The target is the PepSY domain-containing protein of a Candidatus Woesearchaeota archaeon.

Target sequence: MKNSIKESYEKLLASKEFKHKGFLCGAFLICDIEDINNTEWQIDFYNTESDTITTYLVSKKIEITDNSKILKKEDVKIEKLNINEIKTSFEDIKNKIENILNKYKETAAKITVILQKQKIPMWNIIYITKKFNILNIKINAENGEVIEEKTVPLVSFERGGVKN

Starting nanobody binder, numbered sequentially along its chain: EVQLVESGGGLVQAGGSLRLSCVASGINLRYSVIAWYRQPPGNERDWVATILIKYTFYADSVKGRFTVSRDNAKNTLYLQMNSLEPEDTATYYCWDYENDIWGQGTLVTVSS

Predicted complex (target, then binder):
């Protein structure tokens, strides 16, 4: 990626394409690992008037890549993400997640990076590995602490505990 | 509380089509990793497909015939199954990776 999420968010807010009432609810990037430095952030904005999430691809141009209604229920919450709570950038955690990948003796093929509020602002990193595993790493975006590491096979099922 | 409820299974002739639904409650599907699995009679569960945001992944045996999609307005995941074969006969489950929650399953029977 060429810009931080904060830079991309500020560029979006300054653009003519951005005319929404509502709030930032997430941001993400997904690509082949080789493309990460050339992949732009997509920013999710919840529109309170229409109950939609609009996704903006923030590159040289601002593009809307998705605009879909969401289910409005008490147990399905869209939390506001306050950009100022993000004290740890993706660049700050990059070495940490690479070290975790190496700890599992895995090589990344694809990466998904999600920033969202789930009680805390959280980096949710999802690697798809060349051995066809999912490696999921969750990091507190306020302090950079790893909350969770978890791996499962993508292409074959191991029983995930006693629930079958 | 997270729940997943599958529906749409039934009897269909080989070559036919069927669409399965997985209705979620207690989670927002937009950022979730959700997968379809199937359990043929007397066999273990096999992975079918996974959706992650906008990206979909498929087992080789269903690639080109099955399509996963999501309707965020209904918090529902779909599995569109085309060109069904008798080997596709199974109970189909959706699975939430994050919470390790399975649905109850929906039976698909493909007759020759």

All structures and binding outcomes here are computed predictions, not measurements.

## Candidate 1: I27F, K54V

Binder I27 in CDR1 grazes target D75 and V76, while binder K54 in CDR2 brushes target Q42, T65 and D66. Carrying I27F and K54V, the binder is predicted to match its parent, the starting design, which stays. F27 only skims target V76 and V54 finds no steady partner, suggesting both positions are peripheral.

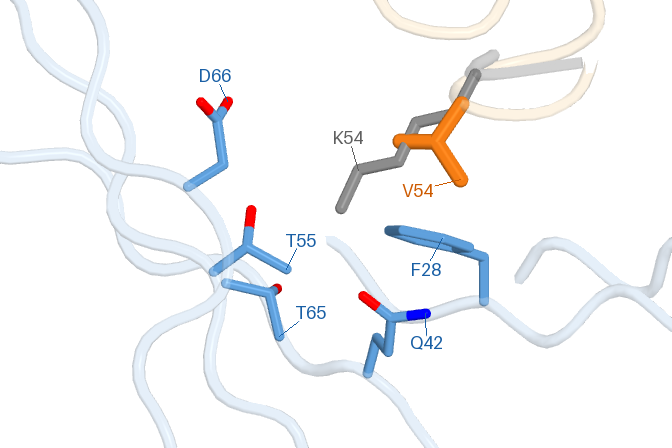
K54V, with the old side chain gray, the new one orange, and target residues including Q42, T65 and D66 blue. These views use one predicted model apiece and draw its polar contacts as dashes; the text follows the consensus of the predictions, so the two can differ.

## Candidate 2: R30Y

In CDR1, R30 forms salt bridges with target D44 and D66, leans on target I53 and hydrogen-bonds to target T55. Per the model, R30Y probably boosts affinity, and it joins the parent. Tyrosine gives up the salt bridges, keeps the other contacts and reaches target I70. Covering these isoleucines may be worth more than pairing charges.

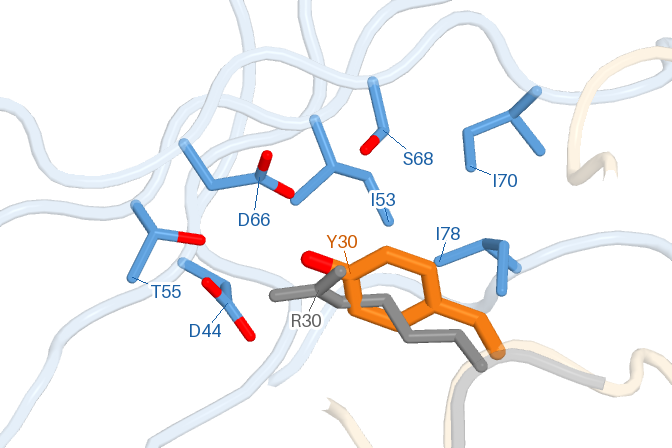
R30Y among target D44, I53, T55, D66 and I70.

## Candidate 3: N28I

N28 in CDR1 rests against target V76 and I78, hydrogen-bonding to the V76 backbone. After N28I, the modeled binder likely binds more loosely. Isoleucine keeps the packing but cannot form that bond, and binder G26 loses its backbone bond to target D75. These polar links may steady the loop.

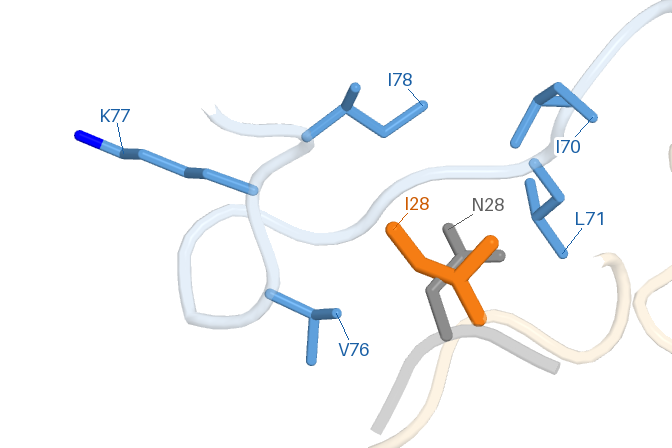
N28I beside target V76 and I78.

## Candidate 4: N28V

The parent still has N28, bonded to target V76. Computational scoring places N28V below the parent. Valine touches target V76 and I78 but forfeits the same hydrogen bonds as isoleucine, so a smaller hydrophobe apparently offers no remedy.

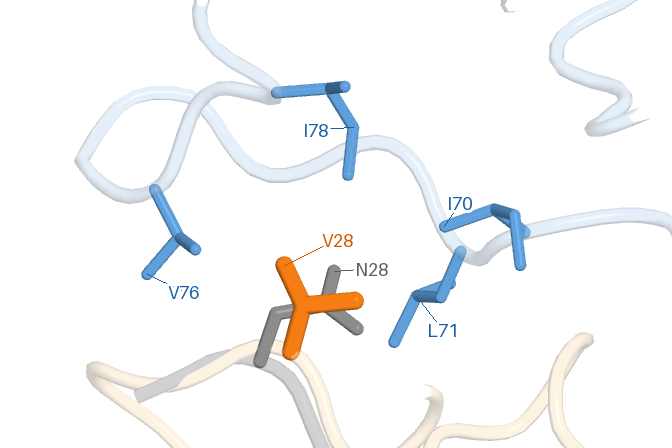
N28V beside target V76 and I78.

## Candidate 5: Y30P

Binder Y30 covers target I53 and I70 and bonds to target T55. With Y30P, the binder is predicted to underperform the parent. Proline scarcely reaches target I53, and binder N28 loses its bond to target V76. Lost packing and a constrained backbone probably both contribute.

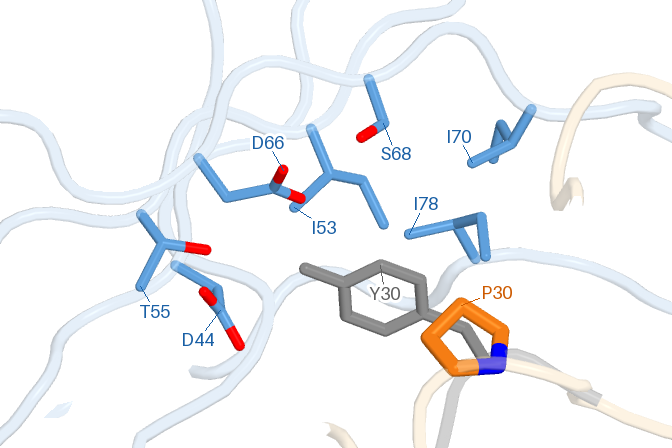
Y30P near target I53, T55 and I70.

## Candidate 6: Y31L

Y31 in CDR1 hydrogen-bonds to target D44 and lies against target I114 and Q116. The model suggests Y31L lowers affinity. Leucine retains only the I114 contact, and the binder shifts its pose. This mixed polar and nonpolar site seems to suit tyrosine's ring and hydroxyl together.

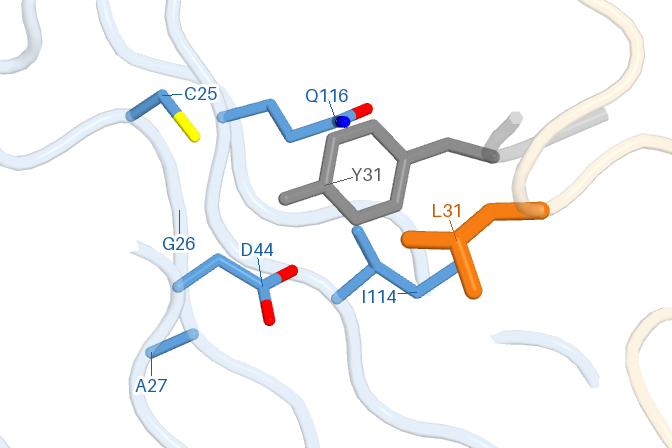
Y31L near target D44, I114 and Q116.

## Candidate 7: F57L, Y97N

F57 in CDR2 touches target K110. Y97 in CDR3 spreads over target I134, N136, K150 and V152. After F57L and Y97N, the binder is expected to bind tighter, and both carry forward. L57 just brushes target I128. N97 sheds the ring's packing but hydrogen-bonds to target N136 and keeps the backbone bond to target K150, while binder E98 gains a bond to target Q118. This polar network may help, though neither substitution is tested alone.

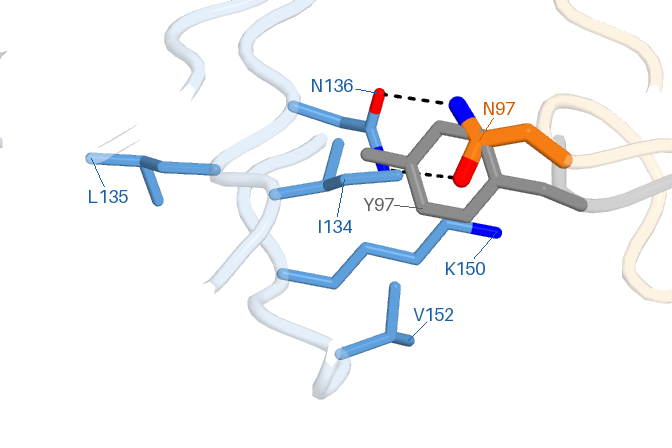
Y97N near target I134, N136, K150 and V152.

## Candidate 8: N97H

Binder N97 now bonds to target N136 and K150. Predicted binding places N97H level with the parent, which keeps asparagine. Histidine preserves those bonds and restores packing against target I134 and V152, so filling this space appears to bring little net benefit.

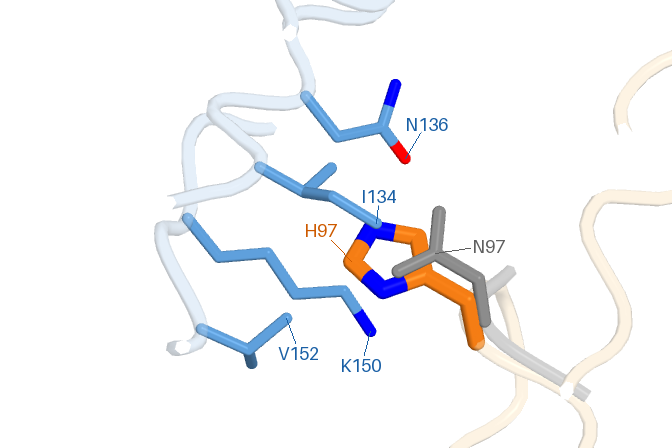
N97H near target I134, N136, K150 and V152.

## Candidate 9: I27M, Y31N

Binder I27 skims target D75 and V76, and binder Y31 engages target D44, I114 and Q116. Carrying I27M and Y31N, the binder falls short of the parent in predicted binding. M27 stays marginal. N31 still bonds to target D44 and meets target F28, but leaves I114 and Q116. The hydrogen bond alone may not replace the ring, although the substitutions are not separated.

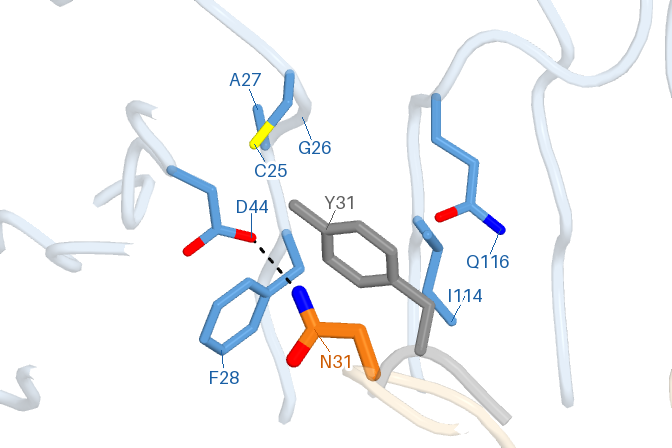
Y31N among target F28, D44, I114 and Q116.

## Candidate 10: L52W, Y55E

In CDR2, L52 and Y55 both contact target I30, and L52 also meets target T112. Per the model, L52W with Y55E probably leaves affinity unchanged, so the parent stands. W52 bonds to target T112 and covers target I126 and I128, while E55 forms a salt bridge with target K110. Losses elsewhere, including binder N72's contact with target I70, may offset these gains.

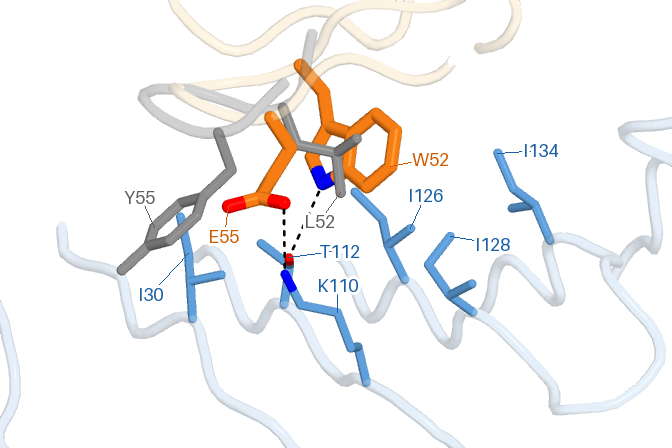
L52W and Y55E near target I30, K110, T112, I126 and I128.

## Candidate 11: V33I, K54N, L57Y, E98L

Binder V33, K54 and L57 touch target I126, D66 and, faintly, I128, respectively. E98 in CDR3 pairs with target K138 and bonds to target Q118. After V33I, K54N, L57Y and E98L, modeled binding is likely looser. I33 keeps its contact, N54 disengages, and Y57 lies against target K110 and I128. L98 cannot supply glutamate's salt bridge or side-chain hydrogen bond, a plausible but unisolated cause.

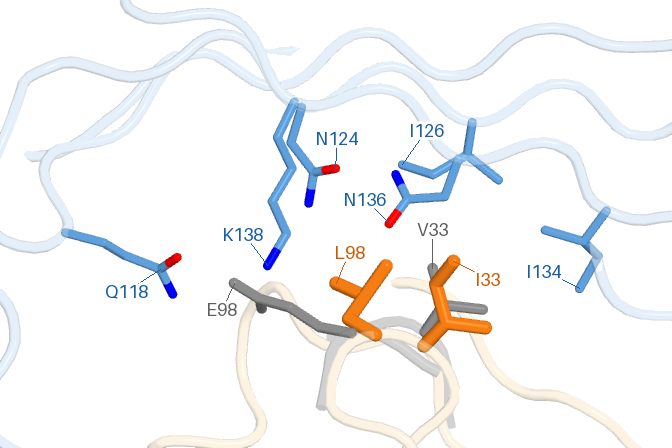
E98L and V33I near target Q118, I126, N136 and K138.

## Candidate 12: L57D

Binder L57 only grazes target I128. Computational scoring puts L57D level with the parent, and leucine stays. Aspartate finds no lasting partner, even with target K110 nearby, suggesting that leucine contributes little here.

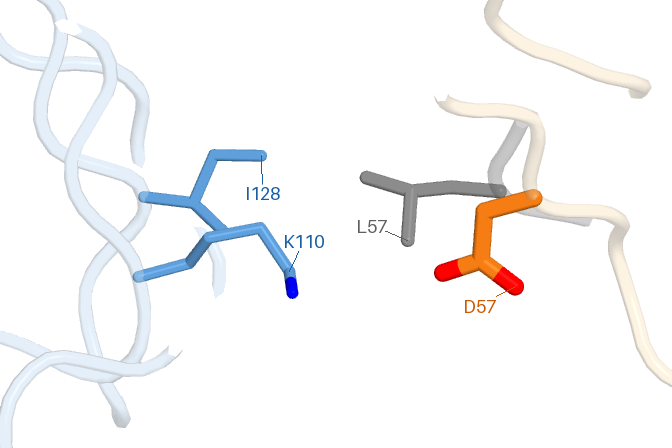
L57D beside target K110 and I128.

## Candidate 13: N28I, I53L, Y55L, N99H

Binder N28 contacts target V76 and I78. In CDR2, I53 meets target F28 and I114, and Y55 meets target I30; N99 in CDR3 has no steady partner. Carrying N28I, I53L, Y55L and N99H, the binder is predicted to outperform the parent and replaces it.

I28 loses the V76 hydrogen bond but adds target I70, L53 adds target I30, L55 moves to target K110, and H99 remains free. Broader hydrophobic packing may explain the gain. Since N28I alone is unfavorable in an earlier parent, its companions or the changed background may compensate, and no single substitution can take the credit.

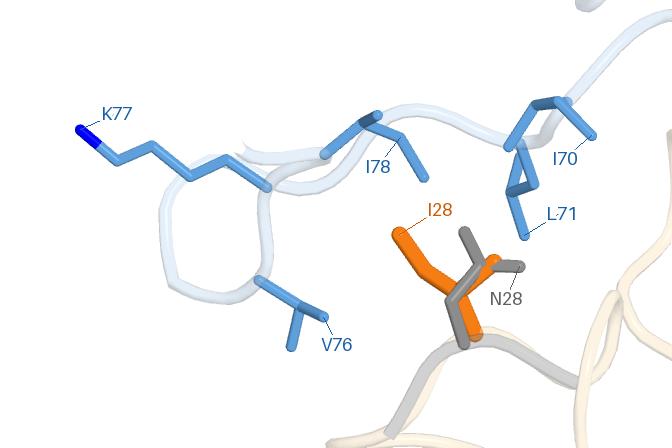
N28I among target I70, V76 and I78.

## Candidate 14: Y31T

Binder Y31 still spans target D44, I114 and Q116. According to the model, Y31T probably lowers affinity. Threonine touches I114 and bonds to Q116, while binder Y30 takes over the D44 bond. Again, a smaller side chain seems unable to replace the ring.

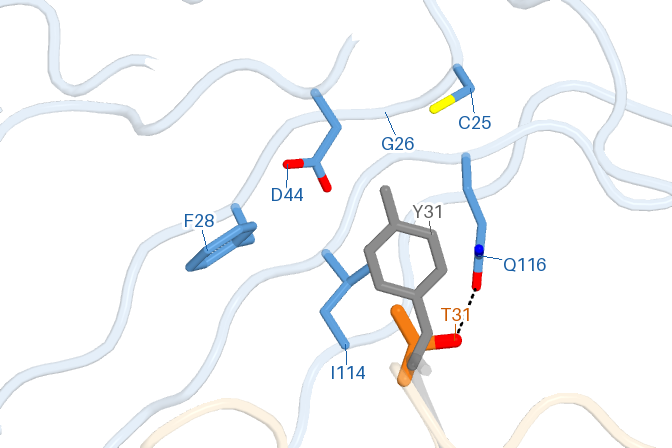
Y31T near target D44, I114 and Q116.

## Candidate 15: G26T, T50W, N97W, E98L

G26 in CDR1 brushes target V76, and T50 in CDR2 skims target I134 and L154. Binder N97 and E98 make polar links to target Q118, N136, K138 and K150. After G26T, T50W, N97W and E98L, the binder is expected to bind more loosely. T26 stays marginal and both tryptophans add packing around target I134, but the side-chain polar links from 97 and 98 vanish. Added bulk may not repay that loss.

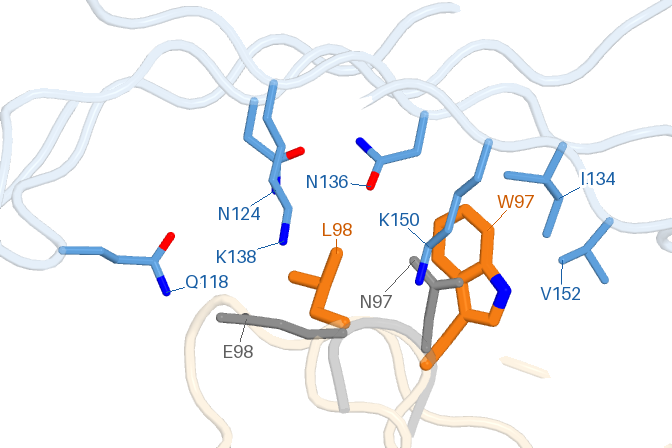
N97W and E98L near target Q118, I134, N136, K138 and K150.

## Candidate 16: I28Q

Binder I28 nestles against target I70, V76 and I78. The computed ranking places I28Q level with the parent, which keeps isoleucine. Glutamine releases I70 but restores the V76 backbone bond, and binder G26 bonds to target D75 again. Hydrogen bonding and packing appear to trade evenly in this background.

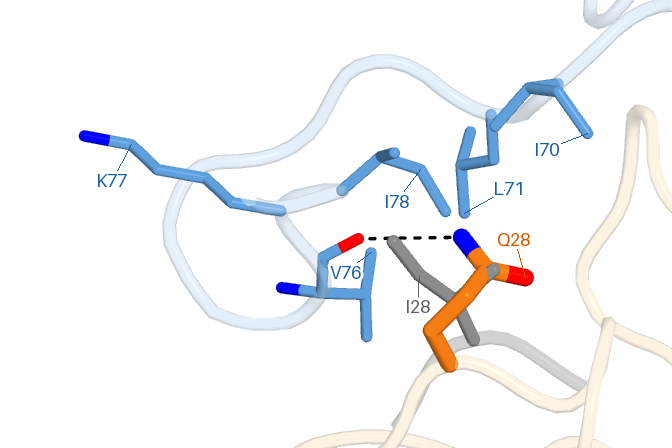
I28Q among target I70, V76 and I78.

## Candidate 17: Y30K, Y31L, L52V, L53D

Binder Y30 and Y31 cover target I53, I70, I114 and Q116, while binder L52 and L53 cover a patch including target F28, I30, T112 and I126. With Y30K, Y31L, L52V and L53D, the binder is predicted to underperform the parent by a wide margin. K30 gains a salt bridge to target D66, but V52 loses target I126, and L31 and D53 keep only faint contacts. Removing both rings while placing a charge beside nonpolar residues probably compounds the cost.

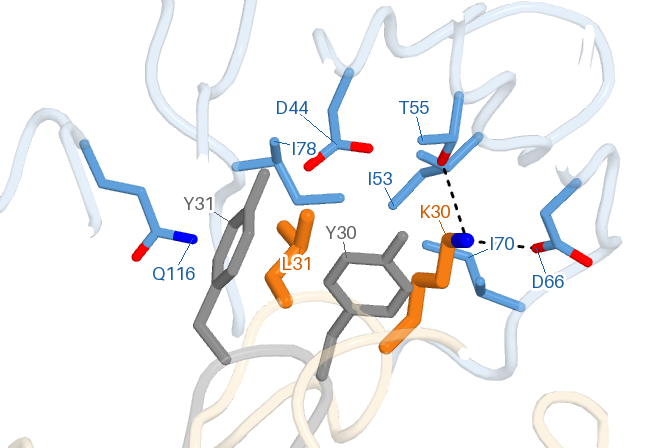
Y30K and Y31L near target D44, I53, T55, D66 and Q116.

## Candidate 18: I28D, Y30R, Y31T, N97G

Binder I28 and Y30 share target I70, Y31 reaches target D44 and I114, and N97 bonds to target N136 and K150. Per the model, I28D, Y30R, Y31T and N97G together probably lower affinity sharply. D28 retains only target V76, R30 pairs with target D44, T31 bonds to target Q116, and G97 keeps just its backbone bond. Once more, a salt bridge seems insufficient to offset widespread loss of packing.

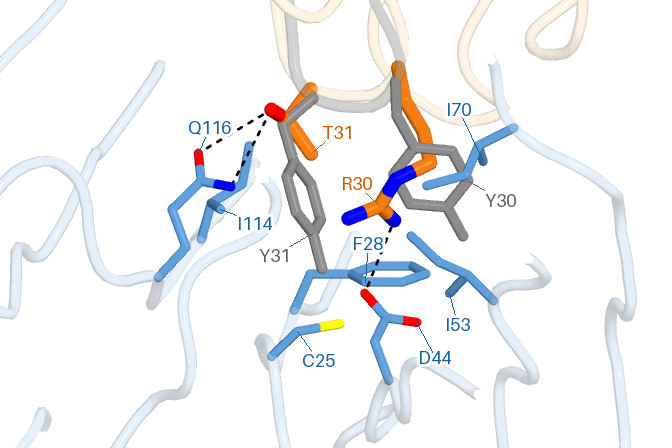
Y30R and Y31T near target D44, I53, I70, I114 and Q116.

## What the predictions favor

The best design is candidate 13, predicted to bind far better than the start. It carries N28I, R30Y, I53L, Y55L, F57L, Y97N and N99H.

Final sequence: EVQLVESGGGLVQAGGSLRLSCVASGIILYYSVIAWYRQPPGNERDWVATILLKLTLYADSVKGRFTVSRDNAKNTLYLQMNSLEPEDTATYYCWDNEHDIWGQGTLVTVSS

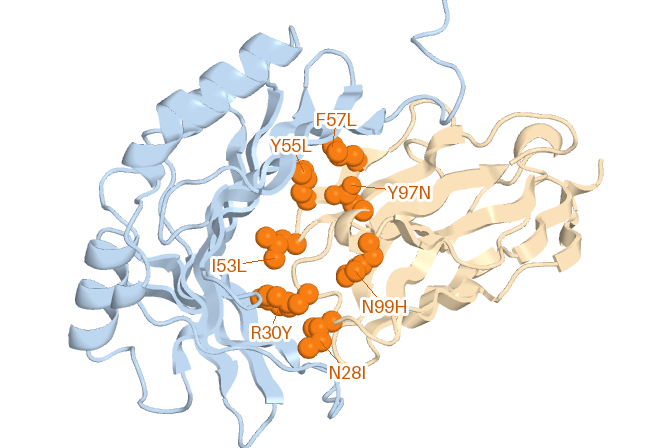
The final complex, with the target pale blue, the binder pale orange and side chains that differ from the start as orange spheres.

The predictions most clearly favor tyrosines at binder positions 30 and 31, where each combines packing on target isoleucines with a hydrogen bond. Position 28 depends on context: asparagine beats hydrophobes early, while isoleucine and glutamine tie later.

Evidence from combined substitutions favors hydrophobes at binder 52 and 53, asparagine or histidine at 97 facing target N136, and glutamate at 98 facing target K138. Binder positions 27, 54 and 57 appear more tolerant. Framework contacts with target K69, L71, L154 and F157 also support the modeled interface, but no substitution probes them.

The predictions argue against shrinking either CDR1 tyrosine and, less directly, against placing acids at binder 28 or 53 or exchanging CDR3's polar links for hydrophobic bulk.